The target is an acetyltransferase, with the sequence: MLNGQYYNAFDQELLKDREIAKQLCKKLNNLEDGSQLERVKIIKTLLQTDQECWIESPFRCDYGYNIEIGDNFYANFGCVILDCNKVKIGDNVKFGPNVQVYTATHPTDVTDRIAGKEMAYPIEIGDNVWIGGSSIILPGVTIGKNTTIGAGSIVTKDIPDNVVAVGNPCRVIKEIN

The starting minibinder has the sequence: SDLTPLEKMFFILMGDPGITADKMVERLRQLARDNPDDPEIQEVAEEAIAVYGDPEYAAWFDSLQ

This is the structural model for those sequences.
Amino acid sequence: MLNGQYYNAFDQELLKDREIAKQLCKKLNNLEDGSQLERVKIIKTLLQTDQECWIESPFRCDYGYNIEIGDNFYANFGCVILDCNKVKIGDNVKFGPNVQVYTATHPTDVTDRIAGKEMAYPIEIGDNVWIGGSSIILPGVTIGKNTTIGAGSIVTKDIPDNVVAVGNPCRVIKEIN
Amino acid sequence: SDLTPLEKMFFILMGDPGITADKMVERLRQLARDNPDDPEIQEVAEEAIAVYGDPEYAAWFDSLQ
Repeated sequence: MLNGQYYNAFDQELLKDREIAKQLCKKLNNLEDGSQLERVKIIKTLLQTDQECWIESPFRCDYGYNIEIGDNFYANFGCVILDCNKVKIGDNVKFGPNVQVYTATHPTDVTDRIAGKEMAYPIEIGDNVWIGGSSIILPGVTIGKNTTIGAGSIVTKDIPDNVVAVGNPCRVIKEIN
Repeated sequence: SDLTPLEKMFFILMGDPGITADKMVERLRQLARDNPDDPEIQEVAEEAIAVYGDPEYAAWFDSLQ
């Protein structure tokens, strides 16, 4: 059963929150070369965190505050995190370029979809995960710790700890340890 | 210190911006050649090469770049 909790994406507080995140992402993405301290400040404001992290531009998310990171998070350029639900990211996680993390989806029922109803399922990414560039992580997925996702993967279901997984759909090709 | 063969595999799988499927396969083959006595590296390289070397997947992968 893939129907999760519906939420109203046009709620006035959610609209305001998304506008704040949009403006912070816009500031981040328009920084001049050599603005390393300002970049870190904007990222920490956007994610509401004091953890060490670095996110290359361009970057977009919906809220920022639903992205919970551990220490030493790195995201290369072109990443998108649609954090309409929680995106929990462990320690020492690295994203390659153009990694897309989608918590949000629309209902399959046409009436609900036309009415603007949305669903969002949480995503978890364990400690020490590396996600190769151009990969897409779909709603409700858990990626276990110490796992490597190869470039160009479409992750449609949970991936266990301590593996290498690649492909569309993403599948385990090797257990590590 | 030097990267282990497994760490080199992880860096290959990260993918450089703009890398093609053919280049991914080339790098995986080179890693396997550089580590002929490492059966874990041989196995994972072979499996990854099968993915990136599949013509339909390669075409899709290259379209992302």

Nothing here is measured: the structures and outcomes alike are computational predictions.

The first design combines E47A and Y57F, and it ranks higher than the starting sequence. The model cannot place the starting binder on the target with any certainty, but now A47 in binder helix 3 rests against target I173, while F57 in helix 4 lies over target G152, G167 and N168. Both substitutions remove polar groups, which plausibly suits an aliphatic side chain and the exposed backbone of glycines, though neither can be credited separately. Both are kept, and this design becomes the parent.

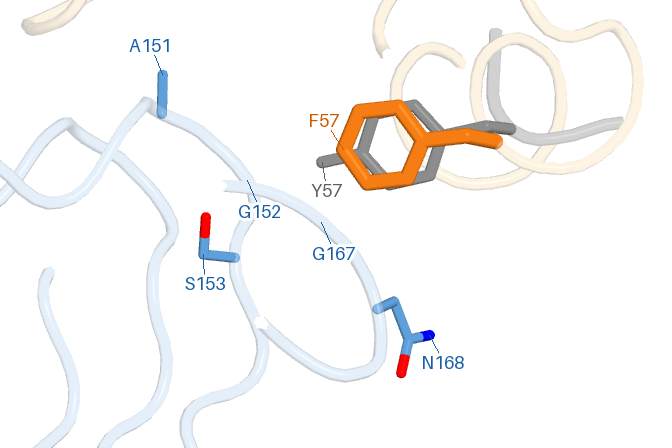
Binder substitution Y57F, with the old side chain in gray, the new one in orange, and target residues including G152, G167 and N168 in blue. Here and below, any dashes link polar atoms that lie close in one sampled model; a bond that most other predictions lack is treated as absent in the text.

A47V and F57H revisit the same positions, and the design ranks far lower than the parent. No reliable pose remains to show what becomes of the contacts with target I173 and the patch around G152. Valine is bulkier than alanine and less comfortable in a helix, and histidine puts polarity back at position 57. Either could be responsible.

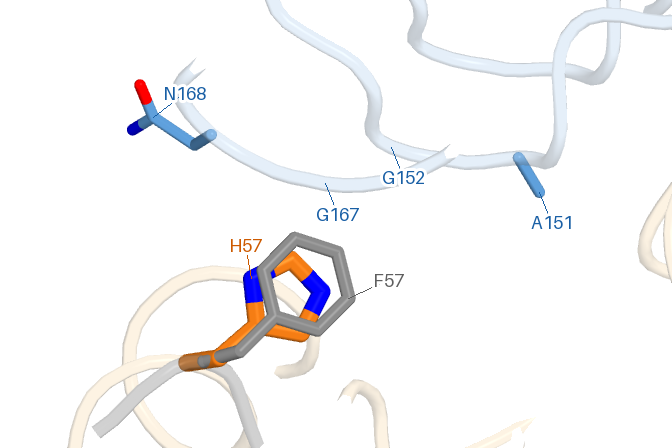
Binder substitution F57H beside target A151, G152, G167 and N168.

Together, K8Q and W60Y are predicted to be beneficial. Binder position 8, in helix 1, has no consistent partner on the target as either lysine or glutamine. In helix 4, Y60 retains the tryptophan's packing against target I154 and N168 but gives up its hydrogen bond to the G152 backbone, and binder L64 also loses touch with G152. These contacts do not explain the gain. Both substitutions pass into the new parent.

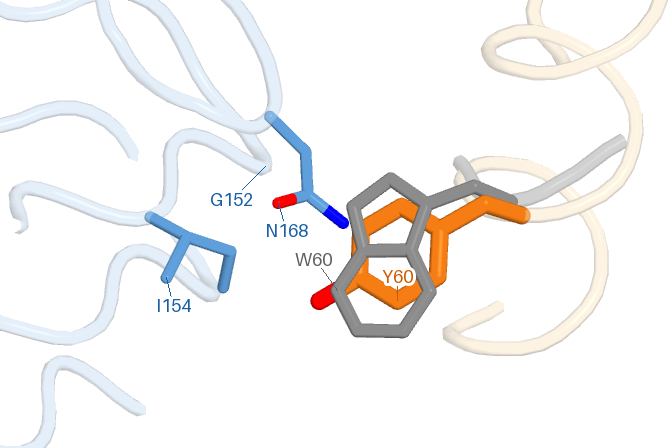
Binder substitution W60Y with target G152, I154 and N168.

With F10W and A47S, the design underperforms the parent in silico. The partners stay the same: binder residue 10, in helix 1, still lies against target W130 and T148, and residue 47 against I173. The larger indole may fit less well, or the serine hydroxyl may be a poor neighbour for isoleucine, but the contacts cannot distinguish these possibilities. Neither substitution is kept.

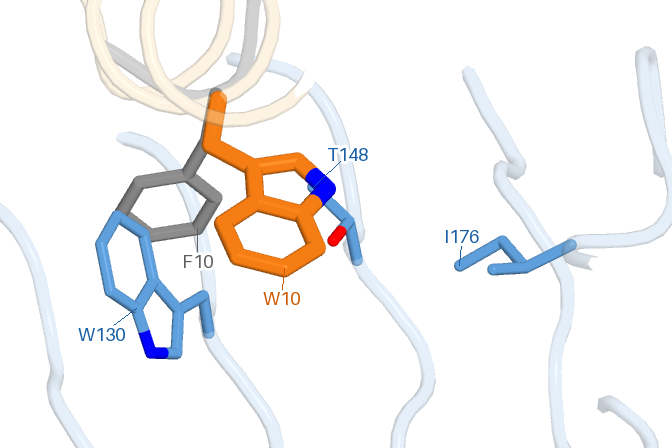
Binder substitution F10W near target W130, T148 and I176.

V51W and F61W make the binder much less likely to bind, by the model. In the parent, V51 in helix 3 meets target V166, and F61 in helix 4 covers target A151 and G152. With tryptophan at both positions, the binder has no well-defined placement. Crowding is a reasonable guess, since both side chains grow where the chains already touch.

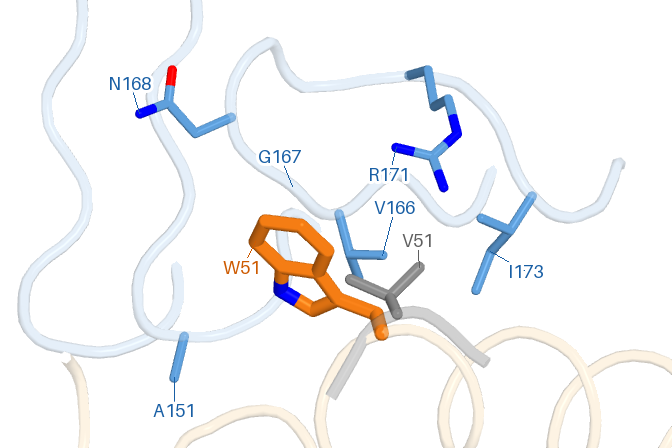
Binder substitution V51W among target residues including V166, R171 and I173.

The next design carries F10Y and A50E, and predicted binding is essentially unchanged. Binder Y10 sits against target W130 and T148 as the phenylalanine does, so the added hydroxyl seems tolerated without finding a useful partner. Position 50 in helix 3 makes no lasting contact before or after. The parent stays as it is.

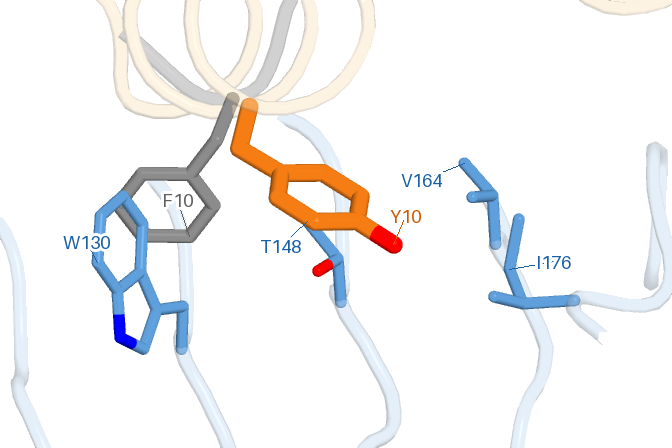
Binder substitution F10Y alongside target W130, T148, V164 and I176.

F10R, on its own, ranks far higher than the parent. Where phenylalanine only packs against target W130 and T148, arginine keeps the W130 contact and hydrogen bonds to the backbone of N128 and T147, as well as to the side chains of N128 and T148. The likely reason is that arginine can lie along an indole while its guanidinium donates hydrogen bonds to oxygens that a phenyl ring cannot satisfy. More of helix 1 engages too, with binder M9 reaching target V164, L13 reaching G150 and M14 reaching K94. This design becomes the parent.

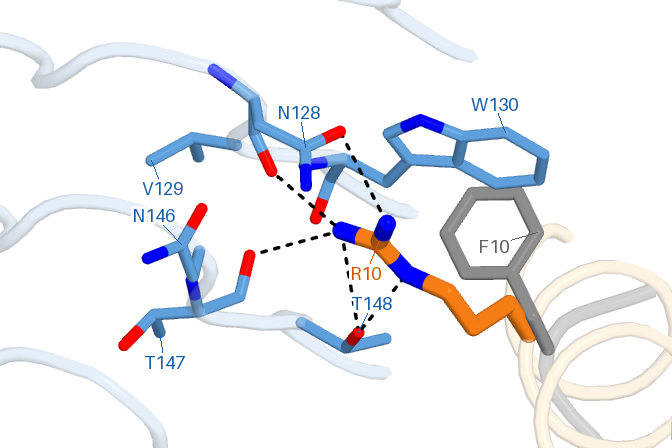
Binder substitution F10R with target residues including N128, W130, T147 and T148.

Pairing F61I with L64T is predicted to be strongly deleterious. In the parent, these helix 4 residues cover small target residues, F61 lying on A151 and G152 and L64 on S134. The variant cannot be placed with confidence. Both replacements are beta-branched, so they may weaken the helix as well as cover this surface less completely.

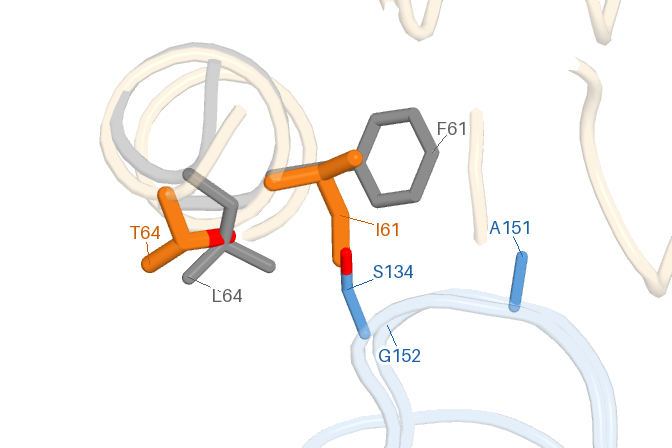
Binder substitutions F61I and L64T, laid onto the parent's pose near target S134, A151 and G152.

A50E, now by itself, is predicted to be neutral. Neither alanine nor glutamate at this binder position holds a contact with the target, which agrees with the earlier lack of effect when it accompanies F10Y. The substitution is not carried forward.

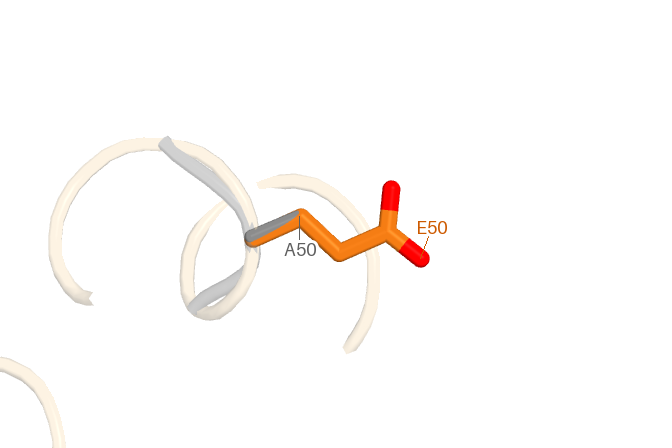
Binder substitution A50E, with no target residue close enough to draw.

When F11Y and F61N are introduced, predicted binding is sharply reduced. The parent sets F11 against target W130 and F61 against A151 and G152, whereas the variant has no dependable pose. Both substitutions add polarity to nonpolar contacts, and asparagine also removes a broad ring. As with F61I, losing F61 accompanies a large drop, but another substitution again clouds the attribution.

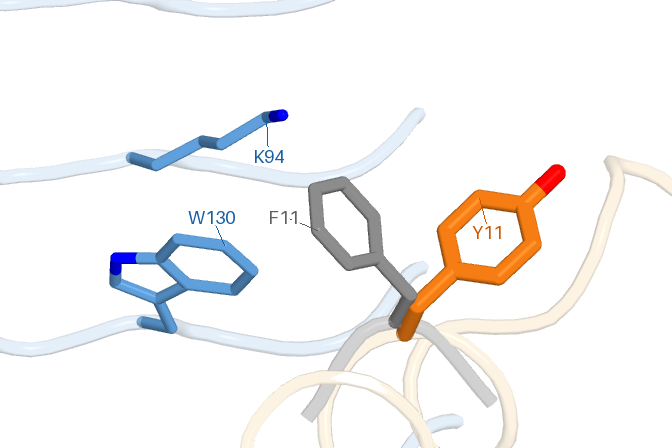
Binder substitution F11Y, superimposed on the parent's pose beside target K94 and W130.

The design with L13V and P17V ranks far below the parent. Binder V13 keeps the contact with target G150 and the main-chain hydrogen bond to A151, but no longer reaches T148. In the loop after helix 1, V17 touches target F77 but loses the proline's contact with P97. Elsewhere, binder R10 loses its hydrogen bonds to the N128 side chain and T147 backbone, and M14 leaves target K94. A shorter residue 13, a less constrained loop, or both may alter how helix 1 is seated.

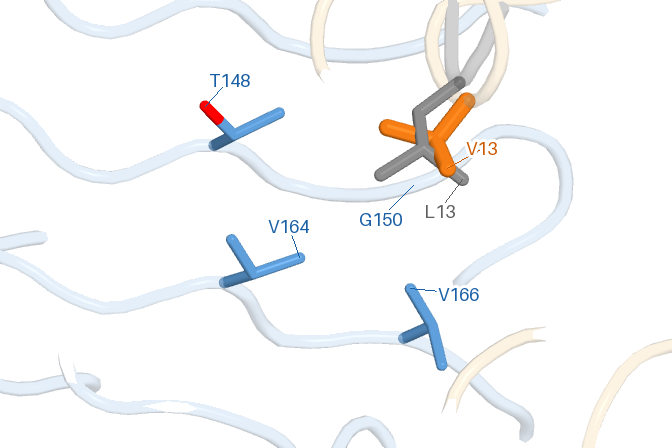
Binder substitution L13V with target T148, G150, V164 and V166.

L13S and P17A change the same pair, and this design greatly underperforms in silico. Binder S13 touches target W130 in place of T148 and G150, and the main-chain hydrogen bond to A151 is gone. A17 holds neither F77 nor P97 of the target. Binder Y52 picks up target V166, but L6 leaves I176 and R10 no longer hydrogen bonds to N128. Once more, changes at these positions appear to spread along helix 1.

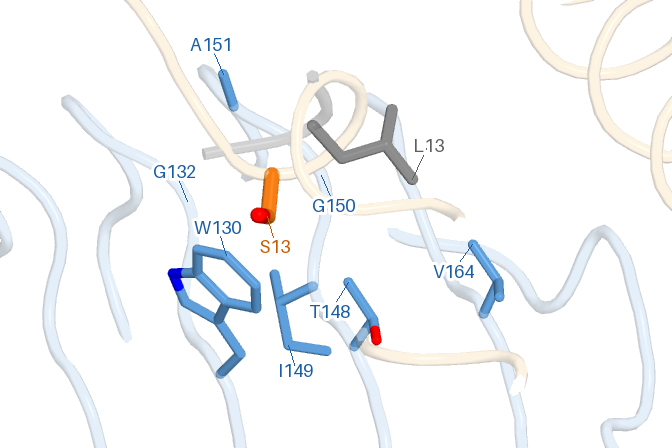
Binder substitution L13S amid target residues including W130, T148, G150 and A151.

Combining L13V with F57L leaves the binder far less likely to bind, by the model. Parent L13 lies across target T148 and G150, and F57 across G152, G167 and N168, but the variant yields no trustworthy arrangement. Trimming side chains in helices 1 and 4 at once may leave too little coverage of these glycine-rich surfaces.

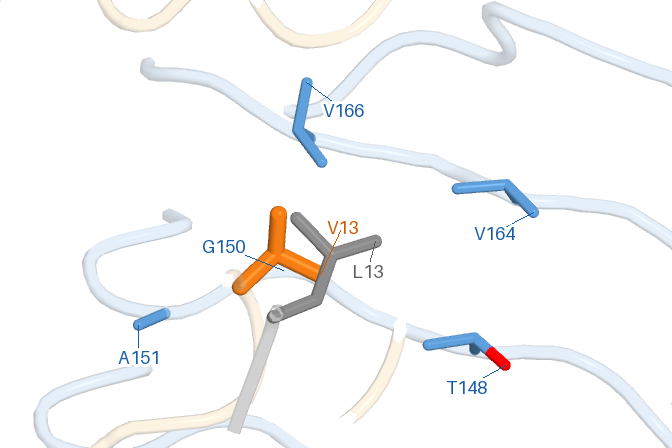
Binder substitution L13V, laid onto the parent's pose near target residues including T148, G150 and A151.

For M9Q with L64A, the prediction is strongly deleterious. In the parent, M9 meets target V164 and L64 meets S134; in the variant, the binder's position is uncertain. Glutamine offers an amide to a nonpolar partner, and alanine may be too short to reach the target, but their effects cannot be separated.

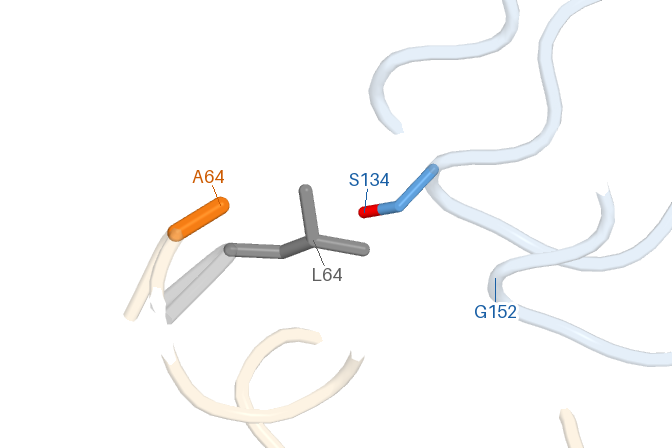
Binder substitution L64A, overlaid on the parent's pose with target S134 and G152.

R10S alone ranks much lower than the parent. Serine still touches target W130 and hydrogen bonds to T148, but lacks the arginine's bonds to N128 and T147. The interface also shifts: binder L13 gains target V166 and V44 gains I173, while M14 loses I131, E43 loses its packing against K174, and Y60 loses N168. Polarity alone therefore seems insufficient here, and arginine's reach and multiple donors probably account for its advantage.

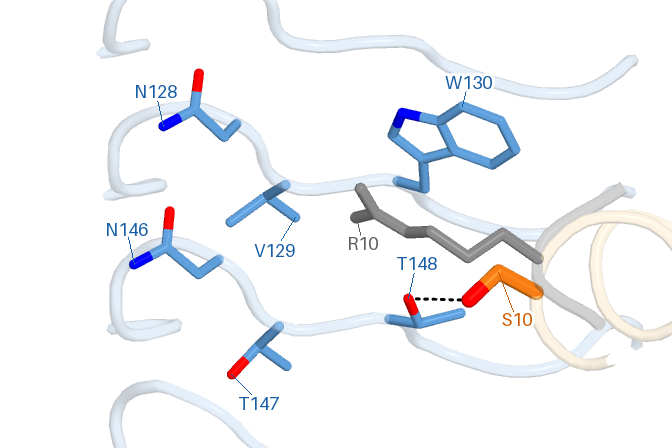
Binder substitution R10S near target residues including N128, W130, T147 and T148.

M9L with F11H ranks far lower than the parent. The binder adopts a different pose, in which neither new residue has a stable partner, whereas parent M9 touches target V164 and F11 touches W130. Branched leucine may not reproduce methionine's fit, and histidine is smaller and more polar than phenylalanine, so either could contribute.

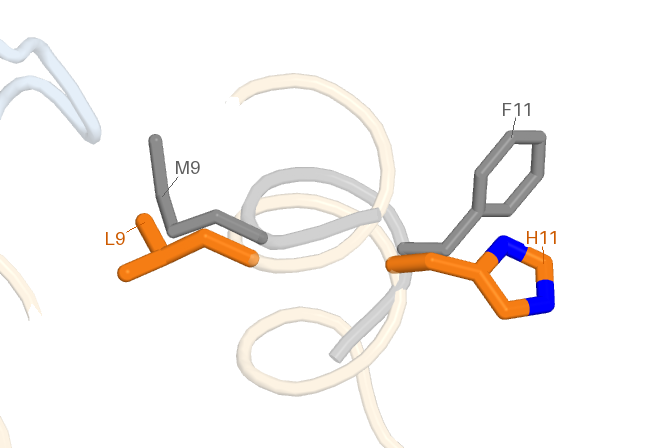
Binder substitutions M9L and F11H, with the parent laid onto the new pose and no target residue close enough to draw.

With L13E, predicted binding is greatly reduced. The parent's leucine fits against target T148 and G150 while its backbone hydrogen bonds to A151, and with glutamate the model finds no convincing pose. This substitution isolates position 13. A likely explanation is the cost of burying a carboxylate where the two backbones approach closely.

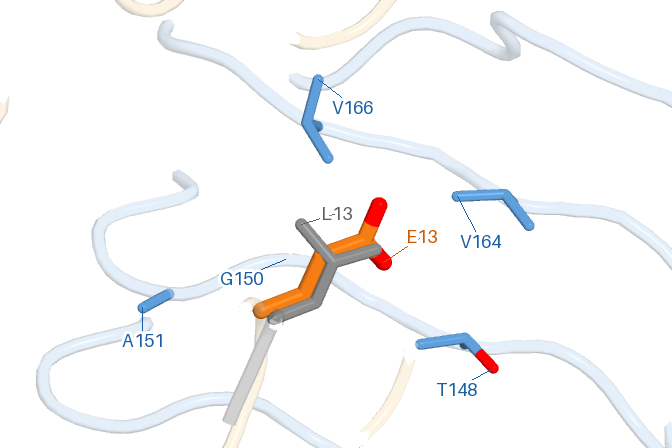
Binder substitution L13E, laid onto the parent's pose near target residues including T148, G150 and A151.

The best design overall carries K8Q, F10R, E47A, Y57F and W60Y. It ranks far higher than the start and has a confidently predicted interface. Its sequence is: SDLTPLEQMRFILMGDPGITADKMVERLRQLARDNPDDPEIQEVAEAAIAVYGDPEFAAYFDSLQ

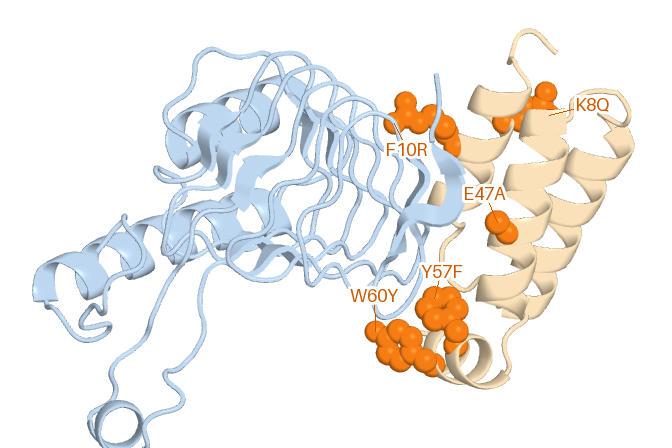
The whole final complex, with the target in pale blue, the binder in pale orange and the side chains that differ from the start as orange spheres.

Against this target, the predictions favor a binder anchored through helix 1. The clearest preferences are arginine at position 10, lying against target W130 and hydrogen bonding to N128, T147 and T148, and leucine at 13, fitting against T148 and G150. Main-chain hydrogen bonds join binder L13 to target A151 and M14 to G133. Nonpolar binder residues L6, M9, F11, M14 and P17 surround this anchor, though none is tested alone.

In helix 3, the favored design has compact nonpolar residues at 44, 47 and 51, facing target V164, I173 and V166, along with a salt bridge from E43 to target K174 and a hydrogen bond from Y52 to the target's A151 backbone. In helix 4, it lays the rings of F57, Y60 and F61 over the surface around target G152 and N168, with L64 against S134. Position 50 appears tolerant. The predictions argue most directly against serine at 10 and a negative charge at 13. Less directly, since the evidence comes from paired substitutions, they discourage shortening the nonpolar contact residues, making them markedly more polar, or enlarging them to tryptophan.